# A minibinder against a clostridial C_GCAxxG_C_C protein

Our target is a protein of the C_GCAxxG_C_C family from Clostridia, and our sequence may cover just one domain of it.

Here is the target: MNRKELAARLHKQGFNCAQAVACSYCNVMGTDPRQVFRMAEPFGLGMGSMGTCGAVSAMAMVIGMKISDGDMDHPKTKRECYQMMKEATEAFLNKNRSIVCRQLKGVDTGEPLRSCDGCIQDAVEILDRLLLGIEA

And here is our starting design, a helical minibinder of 90 residues: GAKEMMAELAKDPKIEKELLRSFQKFYGFTLRFFKENPDVKEQEAYLELVLLNLEVAIDLVKDKRQKKLFKKLFKAFEKDFREAIREMAA

Predicted structure:
Amino acid sequence: MNRKELAARLHKQGFNCAQAVACSYCNVMGTDPRQVFRMAEPFGLGMGSMGTCGAVSAMAMVIGMKISDGDMDHPKTKRECYQMMKEATEAFLNKNRSIVCRQLKGVDTGEPLRSCDGCIQDAVEILDRLLLGIEA
Amino acid sequence: GAKEMMAELAKDPKIEKELLRSFQKFYGFTLRFFKENPDVKEQEAYLELVLLNLEVAIDLVKDKRQKKLFKKLFKAFEKDFREAIREMAA
């Protein structure tokens, strides 16, 4: 089973988009699955108001898990995190034309840009490539 | 059990060290979760997420010998915690 399949399985089991993406990285990032599950939960449904897509928000969480050095004494990894998030966001935008839940779902237009499952798959593909060097 | 197997694997200089460290971390996380959360259904859900994550990590191992070793460790890991759940339910 690969990570895209894991994320899809988690989503089918009732994890929201943010939880499915973020919780599929717990092993490789060394993070506690329950803590990640809880932290990611309010990012679903575009943070409850159909704003930023939960899959996109989860990319930020995973980038932090990988890129931040966790040095609370001398914070020094912010620029690297911002740059990686910019690259992830641009990749998602280039494929899907939006990072906004309402627009992706096509609530106002009747025309979805990308399904929830598609957004999850795209986020995992982007993260695997950018953070782990794994090509689709 | 899985703890003894992880200790033996740590002596192998060719072992996939990051994956072994991940198994050790997840064993500790799971022990702590079971200790803090006596609800069997919550323990089963947590263990399932842990096992799915570990399975993905094992499937990325390219060396067939090491993949086989980690599959054995995976089975021991699952057995340890399935047994703990059964004892809690009794």
């Amino acid at each position: 089973m690969n990570r895209k399949e894991l994320a899809a399985r988690l989503h089918k089991q009732g994890f929201n988009c943010a939880q499915a993406v973020a919780c599929s990285y717990c092993n490789v990032m060394g993070t506690d699955p329950r803590q990640v599950f809880r932290m990611a939960e309010p990012f679903g449904l575009g943070m409850g108001s159909m704003g930023t897509c939960g899959a996109v928000s989860a990319m930020a969480m995973v980038i932090g898990m990988k890129i931040s050095d966790g040095d609370m004494d001398h914070p020094k990894t912010k620029r690297e995190c911002y740059q990686m998030m910019k690259e992830a966001t641009e990749a998602f935008l280039n494929k899907n034309r939006s990072i906004v839940c309402r627009q992706l779902k096509g609530v106002d237009t009747g025309e979805p840009l990308r399904s929830c499952d598609g957004c999850i798959q795209d986020a995992v593909e982007i993260l695997d490539r950018l953070l782990l060097g794994i090509e689709a | 059990g899985a703890k003894e197997m992880m200790a033996e694997l740590a002596k192998d200089p060719k072992i996939e060290k990051e994956l072994l460290r991940s198994f050790q971390k997840f064993y500790g996380f799971t022990l702590r979760f079971f200790k803090e959360n006596p609800d069997v259904k919550e323990q089963e859900a947590y263990l399932e997420l842990v096992l799915l994550n570990l399975e993905v990590a094992i499937d990325l191992v390219k060396d067939k010998r090491q993949k086989k070793l980690f599959k054995k460790l995976f089975k021991a890991f699952e057995k340890d915690f399935r047994e703990a759940i059964r004892e809690m339910a009794a």

The site takes in the target's N-terminus and first helix, along with a stretch of helix and loop from Cys23 to Gln35. The binder faces it mainly with its second and third helices.

We make one change at a time and compare each mutant with the best so far, which I'll call the working design. Keep in mind that every structure and every shift in binding here is a computed prediction, with nothing measured.

## 1. Leucine 52 to glutamate

We begin in the binder's third helix, changing leucine 52 to glutamate, and predicted affinity stays about level. The leucine rests against the target's Leu6 and Arg9. The glutamate keeps Leu6, reaches Met1 and forms a salt bridge with Arg9. Perhaps the new charge pairing just offsets the loss of a hydrophobic side chain. We keep leucine.

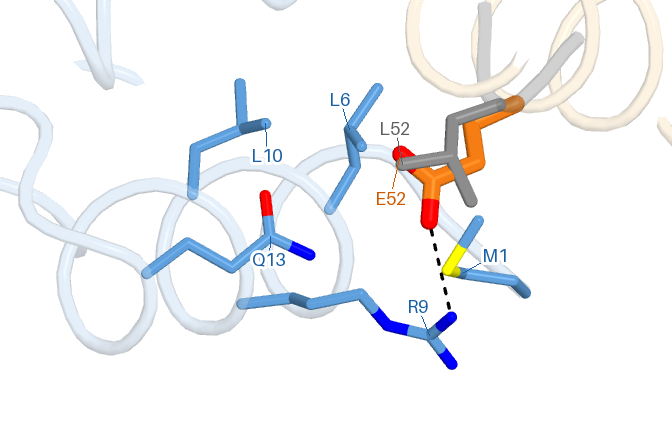
Leucine 52 to glutamate near the target's Met1, Leu6 and Arg9, with the old side chain in gray, the new one in orange and target residues in blue. Dashes in these pictures mark polar contacts in a single prediction; only those that persist from model to model count as bonds in the text.

## 2. Lysine 79 to alanine

In the binder's fourth helix, we change lysine 79 to alanine. Predicted affinity is essentially unchanged. Neither residue makes lasting contact with the target, so there is presumably little to gain or lose. The lysine stays.

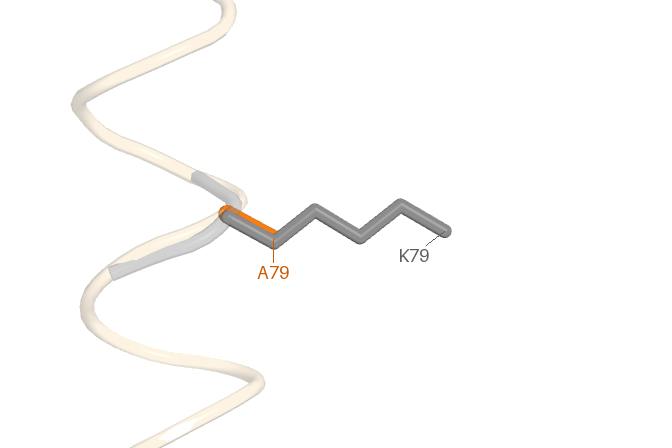
Lysine 79 to alanine, with no target residue near enough to draw.

## 3. Leucine 49 to glutamate

Back in the third helix, we change leucine 49 to glutamate, and predicted affinity falls sharply. The leucine sits against the target's Leu10, Phe15, Cys23 and Pro33, a largely nonpolar patch. With glutamate, the binder has no reliable modelled placement. The likely trouble is the cost of stripping water from a charge that finds no partner there. We set this mutant aside.

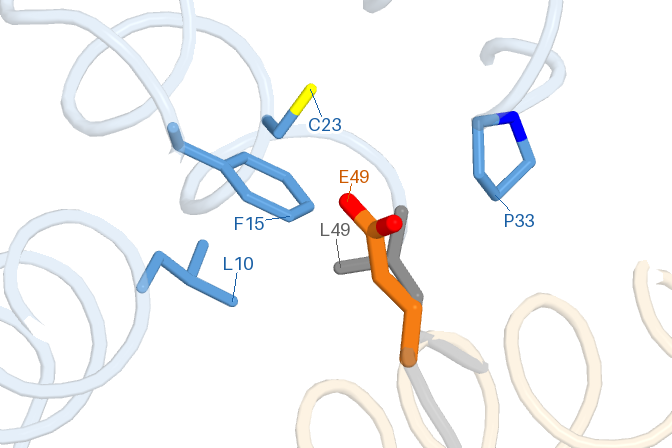
Leucine 49 to glutamate, laid onto the earlier design's pose, with the target's Leu10, Phe15, Cys23 and Pro33.

## 4. Valine 56 to isoleucine

Further along that helix, we change valine 56 to isoleucine. This mutant is expected to be a much weaker binder. Valine nestles against the target's Met1, Asn2, Arg3 and Leu6, while the isoleucine version yields no trustworthy pose. Isoleucine is only one carbon larger, so I suspect there is very little spare room. We keep valine.

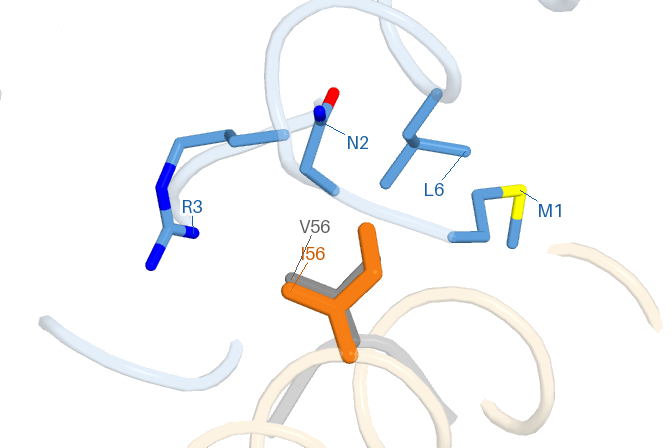
Valine 56 to isoleucine beside the target's Met1, Asn2, Arg3 and Leu6.

## 5. Leucine 49 to isoleucine

Now we change the binder's leucine 49 to isoleucine, and predicted affinity rises. Isoleucine still lies against the target's Phe15 and Pro33 but gives up Leu10 and Cys23, so the contacts alone don't explain the gain. It is just as hydrophobic and branches closer to the backbone, which may suit the shape of this patch. This mutant becomes the working design.

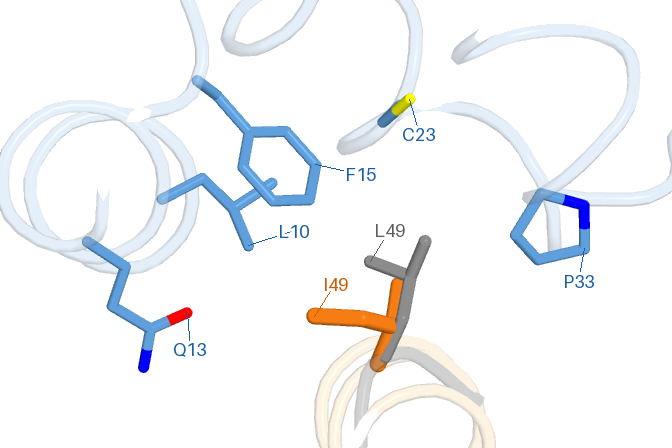
Leucine 49 to isoleucine among the target's Leu10, Gln13, Phe15, Cys23 and Pro33.

## 6. Tyrosine 46 to proline

Early in the binder's third helix, we change tyrosine 46 to proline. Predicted affinity is far lower. The tyrosine hydrogen-bonds to the target's Asp32 and leans on Pro33 and Arg34, whereas the mutant cannot be placed with confidence. Proline lacks both the aromatic ring and the hydroxyl, and it can also disturb a helix, so this result alone can't tell us the cause. Tyrosine stays.

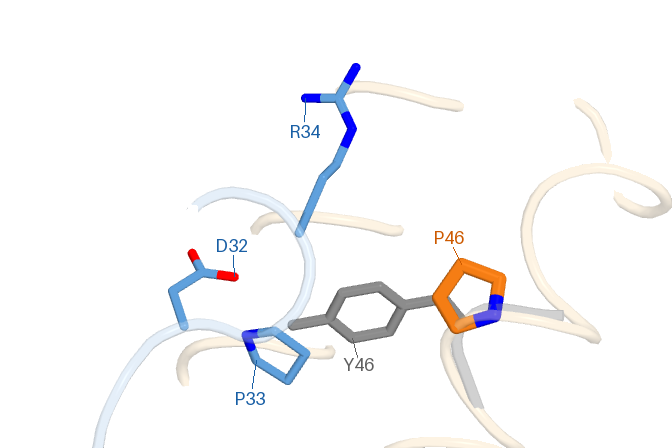
Tyrosine 46 to proline next to the target's Asp32, Pro33 and Arg34.

## 7. Tyrosine 46 to alanine

At the same binder position, we change tyrosine 46 to alanine, and predicted affinity drops steeply. Again there is no dependable pose. Alanine is comfortable in helices, so the simplest reading of both mutants is that the tyrosine side chain itself matters, through its hold on the target's Asp32, Pro33 and Arg34. We can't separate the ring's share from the hydroxyl's, and we keep the tyrosine.

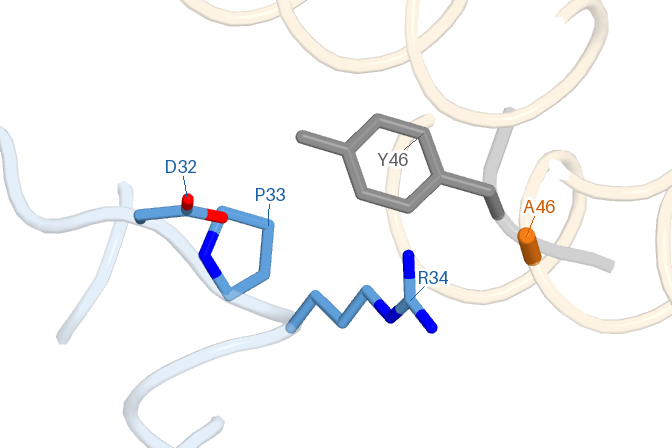
Tyrosine 46 to alanine next to the target's Asp32, Pro33 and Arg34.

## 8. Phenylalanine 29 to tryptophan

Moving to the binder's second helix, we change phenylalanine 29 to tryptophan. The mutant is expected to be a weaker binder. Both rings lie against the target's Gly30, Thr31 and Asp32, so the contacts offer no clear explanation. The bulkier ring may sit less comfortably on this loop. We stay with phenylalanine.

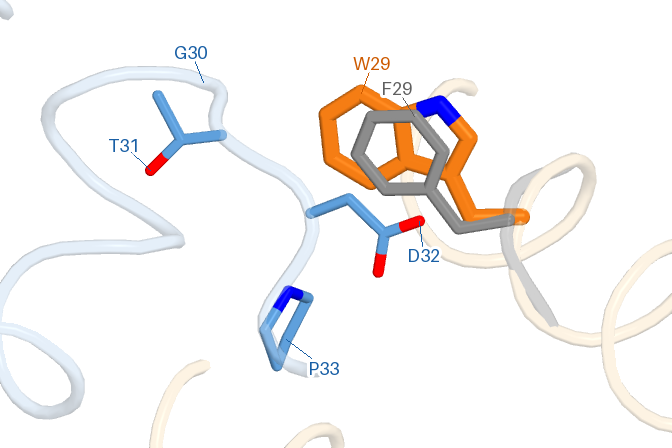
Phenylalanine 29 to tryptophan along the target's Gly30, Thr31, Asp32 and Pro33.

## 9. Isoleucine 49 to lysine

In the third helix, we change isoleucine 49 to lysine, and predicted affinity falls a long way. Where isoleucine settles on the target's Phe15 and Pro33, lysine leaves us without a credible pose. Both signs of charge have now fared badly here, which suggests that the patch needs a hydrophobic partner. Isoleucine stays.

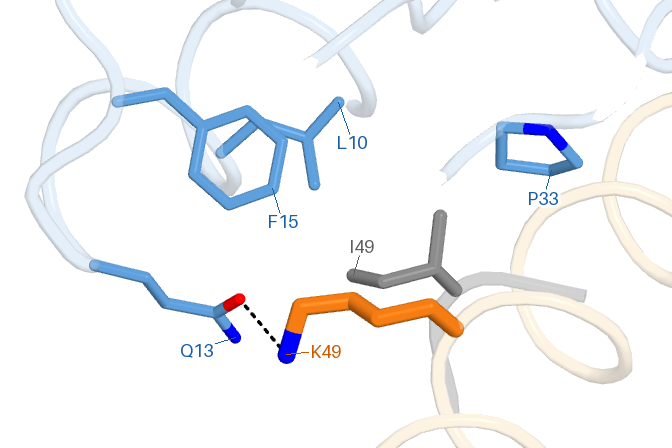
Isoleucine 49 to lysine near the target's Leu10, Gln13, Phe15 and Pro33.

## 10. Serine 22 to glutamine

Next we change serine 22 to glutamine, in the binder's second helix. Predicted affinity is higher. The serine hydrogen-bonds to the backbone of the target's Asn27. Glutamine also hydrogen-bonds to that residue, and its longer side chain rests against it too. That combination of polar pairing and close fit plausibly accounts for the gain. We carry this mutant forward as the working design.

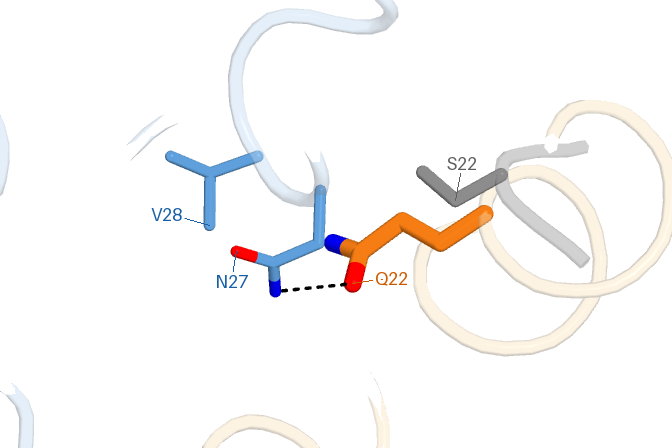
Serine 22 to glutamine beside the target's Asn27 and Val28.

## 11. Valine 56 to alanine

In the third helix, we change valine 56 to alanine, and we get what is expected to be a far weaker binder. Valine fits against the target's Met1, Asn2, Arg3 and Leu6, but alanine only grazes Met1 and Leu6. Taken with the isoleucine mutant, this points to a narrow size requirement, with alanine leaving a gap and isoleucine crowding it. We keep valine.

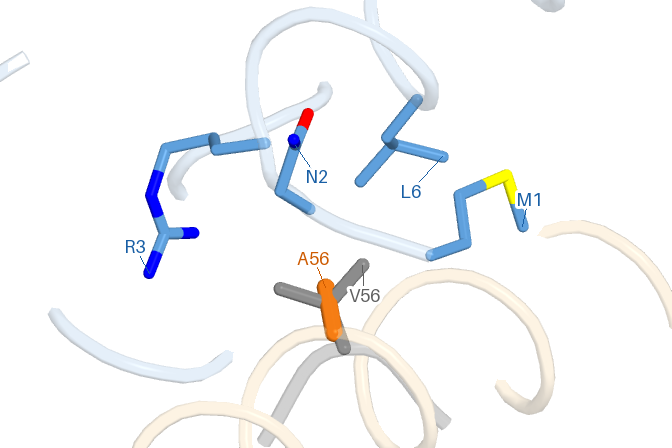
Valine 56 to alanine beside the target's Met1, Asn2, Arg3 and Leu6.

## 12. Lysine 25 to aspartate

We change lysine 25 to aspartate in the binder's second helix. Predicted affinity hardly moves. The lysine lies against the target's Gly30, which the shorter aspartate scarcely reaches. Since we have also reversed the charge, neither that contact nor the charge seems to count for much. The working design keeps its lysine.

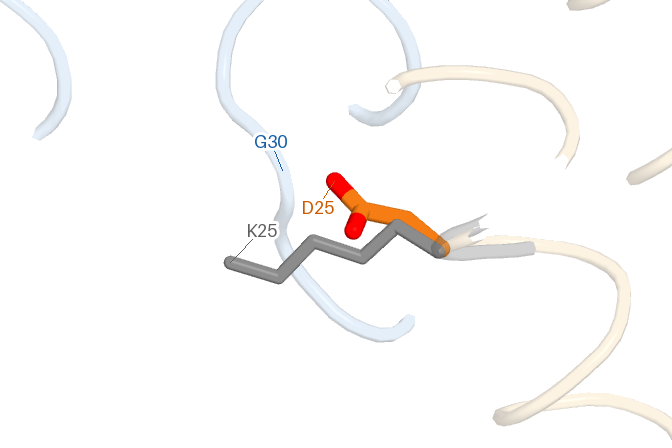
Lysine 25 to aspartate near the target's Gly30.

## 13. Phenylalanine 26 to glutamine

One residue along, we change phenylalanine 26 to glutamine, and predicted affinity is about the same. The binder's ring covers the target's Cys26, Asn27 and Pro33. Glutamine keeps only Asn27 among these, but adds a hydrogen bond to the backbone of the target's Thr31. The polar contact may make up for the lost packing. With no clear gain, we retain phenylalanine.

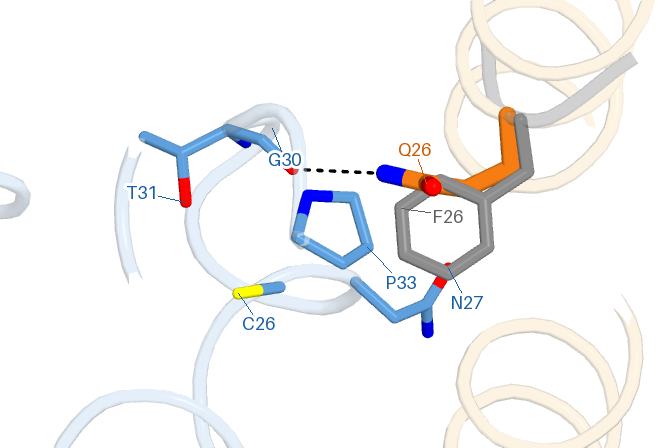
Phenylalanine 26 to glutamine among the target's Cys26, Asn27, Gly30, Thr31 and Pro33.

## 14. Asparagine 53 to threonine

In the middle of the third helix, we change asparagine 53 to threonine. Predicted affinity falls heavily. The asparagine hydrogen-bonds to the target's backbone at Cys23, Cys26 and Asn27, and also rests against Asn27. Threonine keeps just that last contact, and the binder's Ile49 also loses touch with the target's Pro33. An amide can donate and accept hydrogen bonds with a reach that threonine lacks, so the asparagine probably helps position this whole helix. We leave it in place.

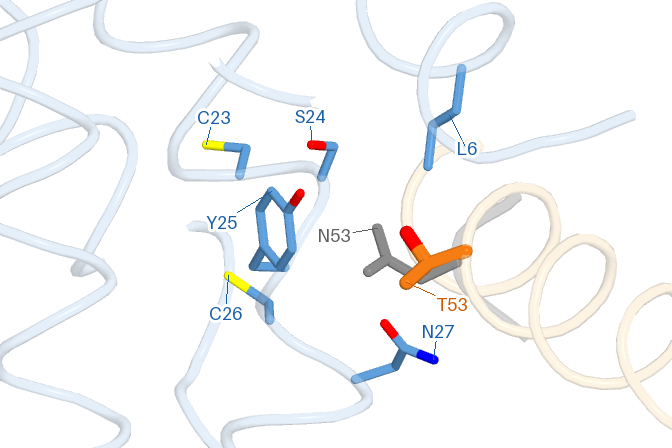
Asparagine 53 to threonine with the target's Leu6 and the stretch from Cys23 to Asn27.

## 15. Leucine 60 to glutamate

Toward the end of the third helix, we change leucine 60 to glutamate, and the mutant is expected to be a stronger binder. Leucine only brushes the target's Arg3 and Ile134. Glutamate forms a salt bridge with Arg3. We seem to have given up very little packing in return for a well-placed charge. This is our new working design.

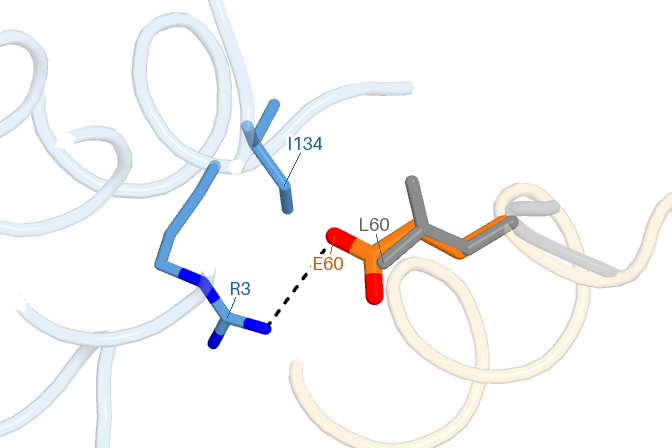
Leucine 60 to glutamate near the target's Arg3 and Ile134.

## 16. Arginine 32 to glutamine

In the binder's second helix, we change arginine 32 to glutamine. Predicted affinity holds roughly steady. The arginine makes only glancing contact with the target's Gln35, and the glutamine has no consistent partner, so this position appears peripheral. We keep arginine.

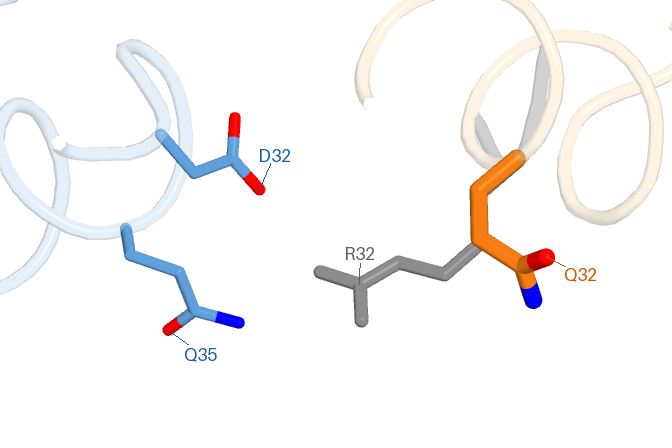
The binder's arginine 32 to glutamine, with the target's Asp32 and Gln35.

## 17. Methionine 88 to asparagine

In the binder's fourth helix, we change methionine 88 to asparagine, with no real shift in predicted affinity. Neither side chain engages the target in a sustained way, which is probably why. Methionine stays.

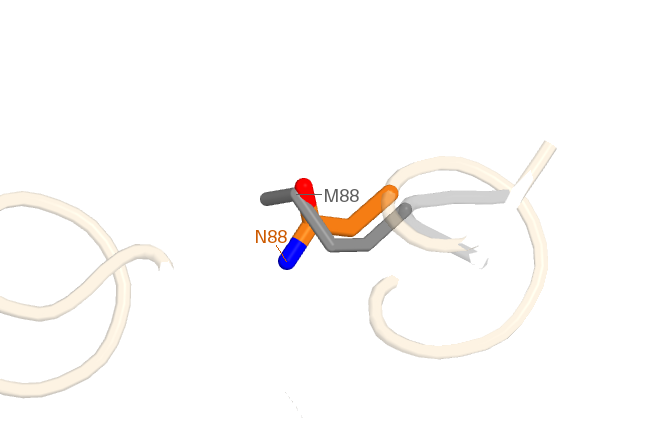
Methionine 88 to asparagine, with no target residue near enough to draw.

## What this target wants

Our best design carries leucine 49 to isoleucine, serine 22 to glutamine and leucine 60 to glutamate. Its predicted affinity is far higher than the starting design's, and its interface is modelled with confidence.

Here is its sequence: GAKEMMAELAKDPKIEKELLRQFQKFYGFTLRFFKENPDVKEQEAYLEIVLLNLEVAIDEVKDKRQKKLFKKLFKAFEKDFREAIREMAA

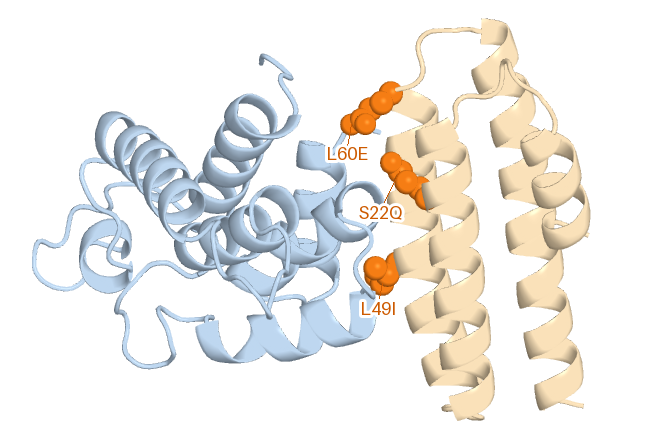
The final complex, with the target in pale blue, the binder in pale orange and the side chains that differ from the start as orange spheres.

So what do the predictions favor? They put most of the weight on the binder's third helix. Position 46 does best with tyrosine, against the target's Asp32, Pro33 and Arg34. Position 49 calls for a hydrophobic side chain on the target's Phe15 and Pro33, with isoleucine ahead of leucine. Position 53 favors asparagine, bonded to the target's backbone at Cys23, Cys26 and Asn27, and position 56 favors something of valine's size against the target's N-terminus.

Around that core, the predictions prefer glutamine at binder position 22 for the target's Asn27, phenylalanine at 29 for the loop around the target's Thr31, and glutamate at 60 for the target's Arg3. Binder positions 25, 26, 32, 52, 79 and 88 each tolerate the one change we try. As position 52 shows, a new salt bridge need not raise predicted affinity.

And the predictions warn us off a charge at binder position 49, a larger or smaller residue at 56, extra bulk at 29, and losing either the tyrosine at 46 or the amide at 53.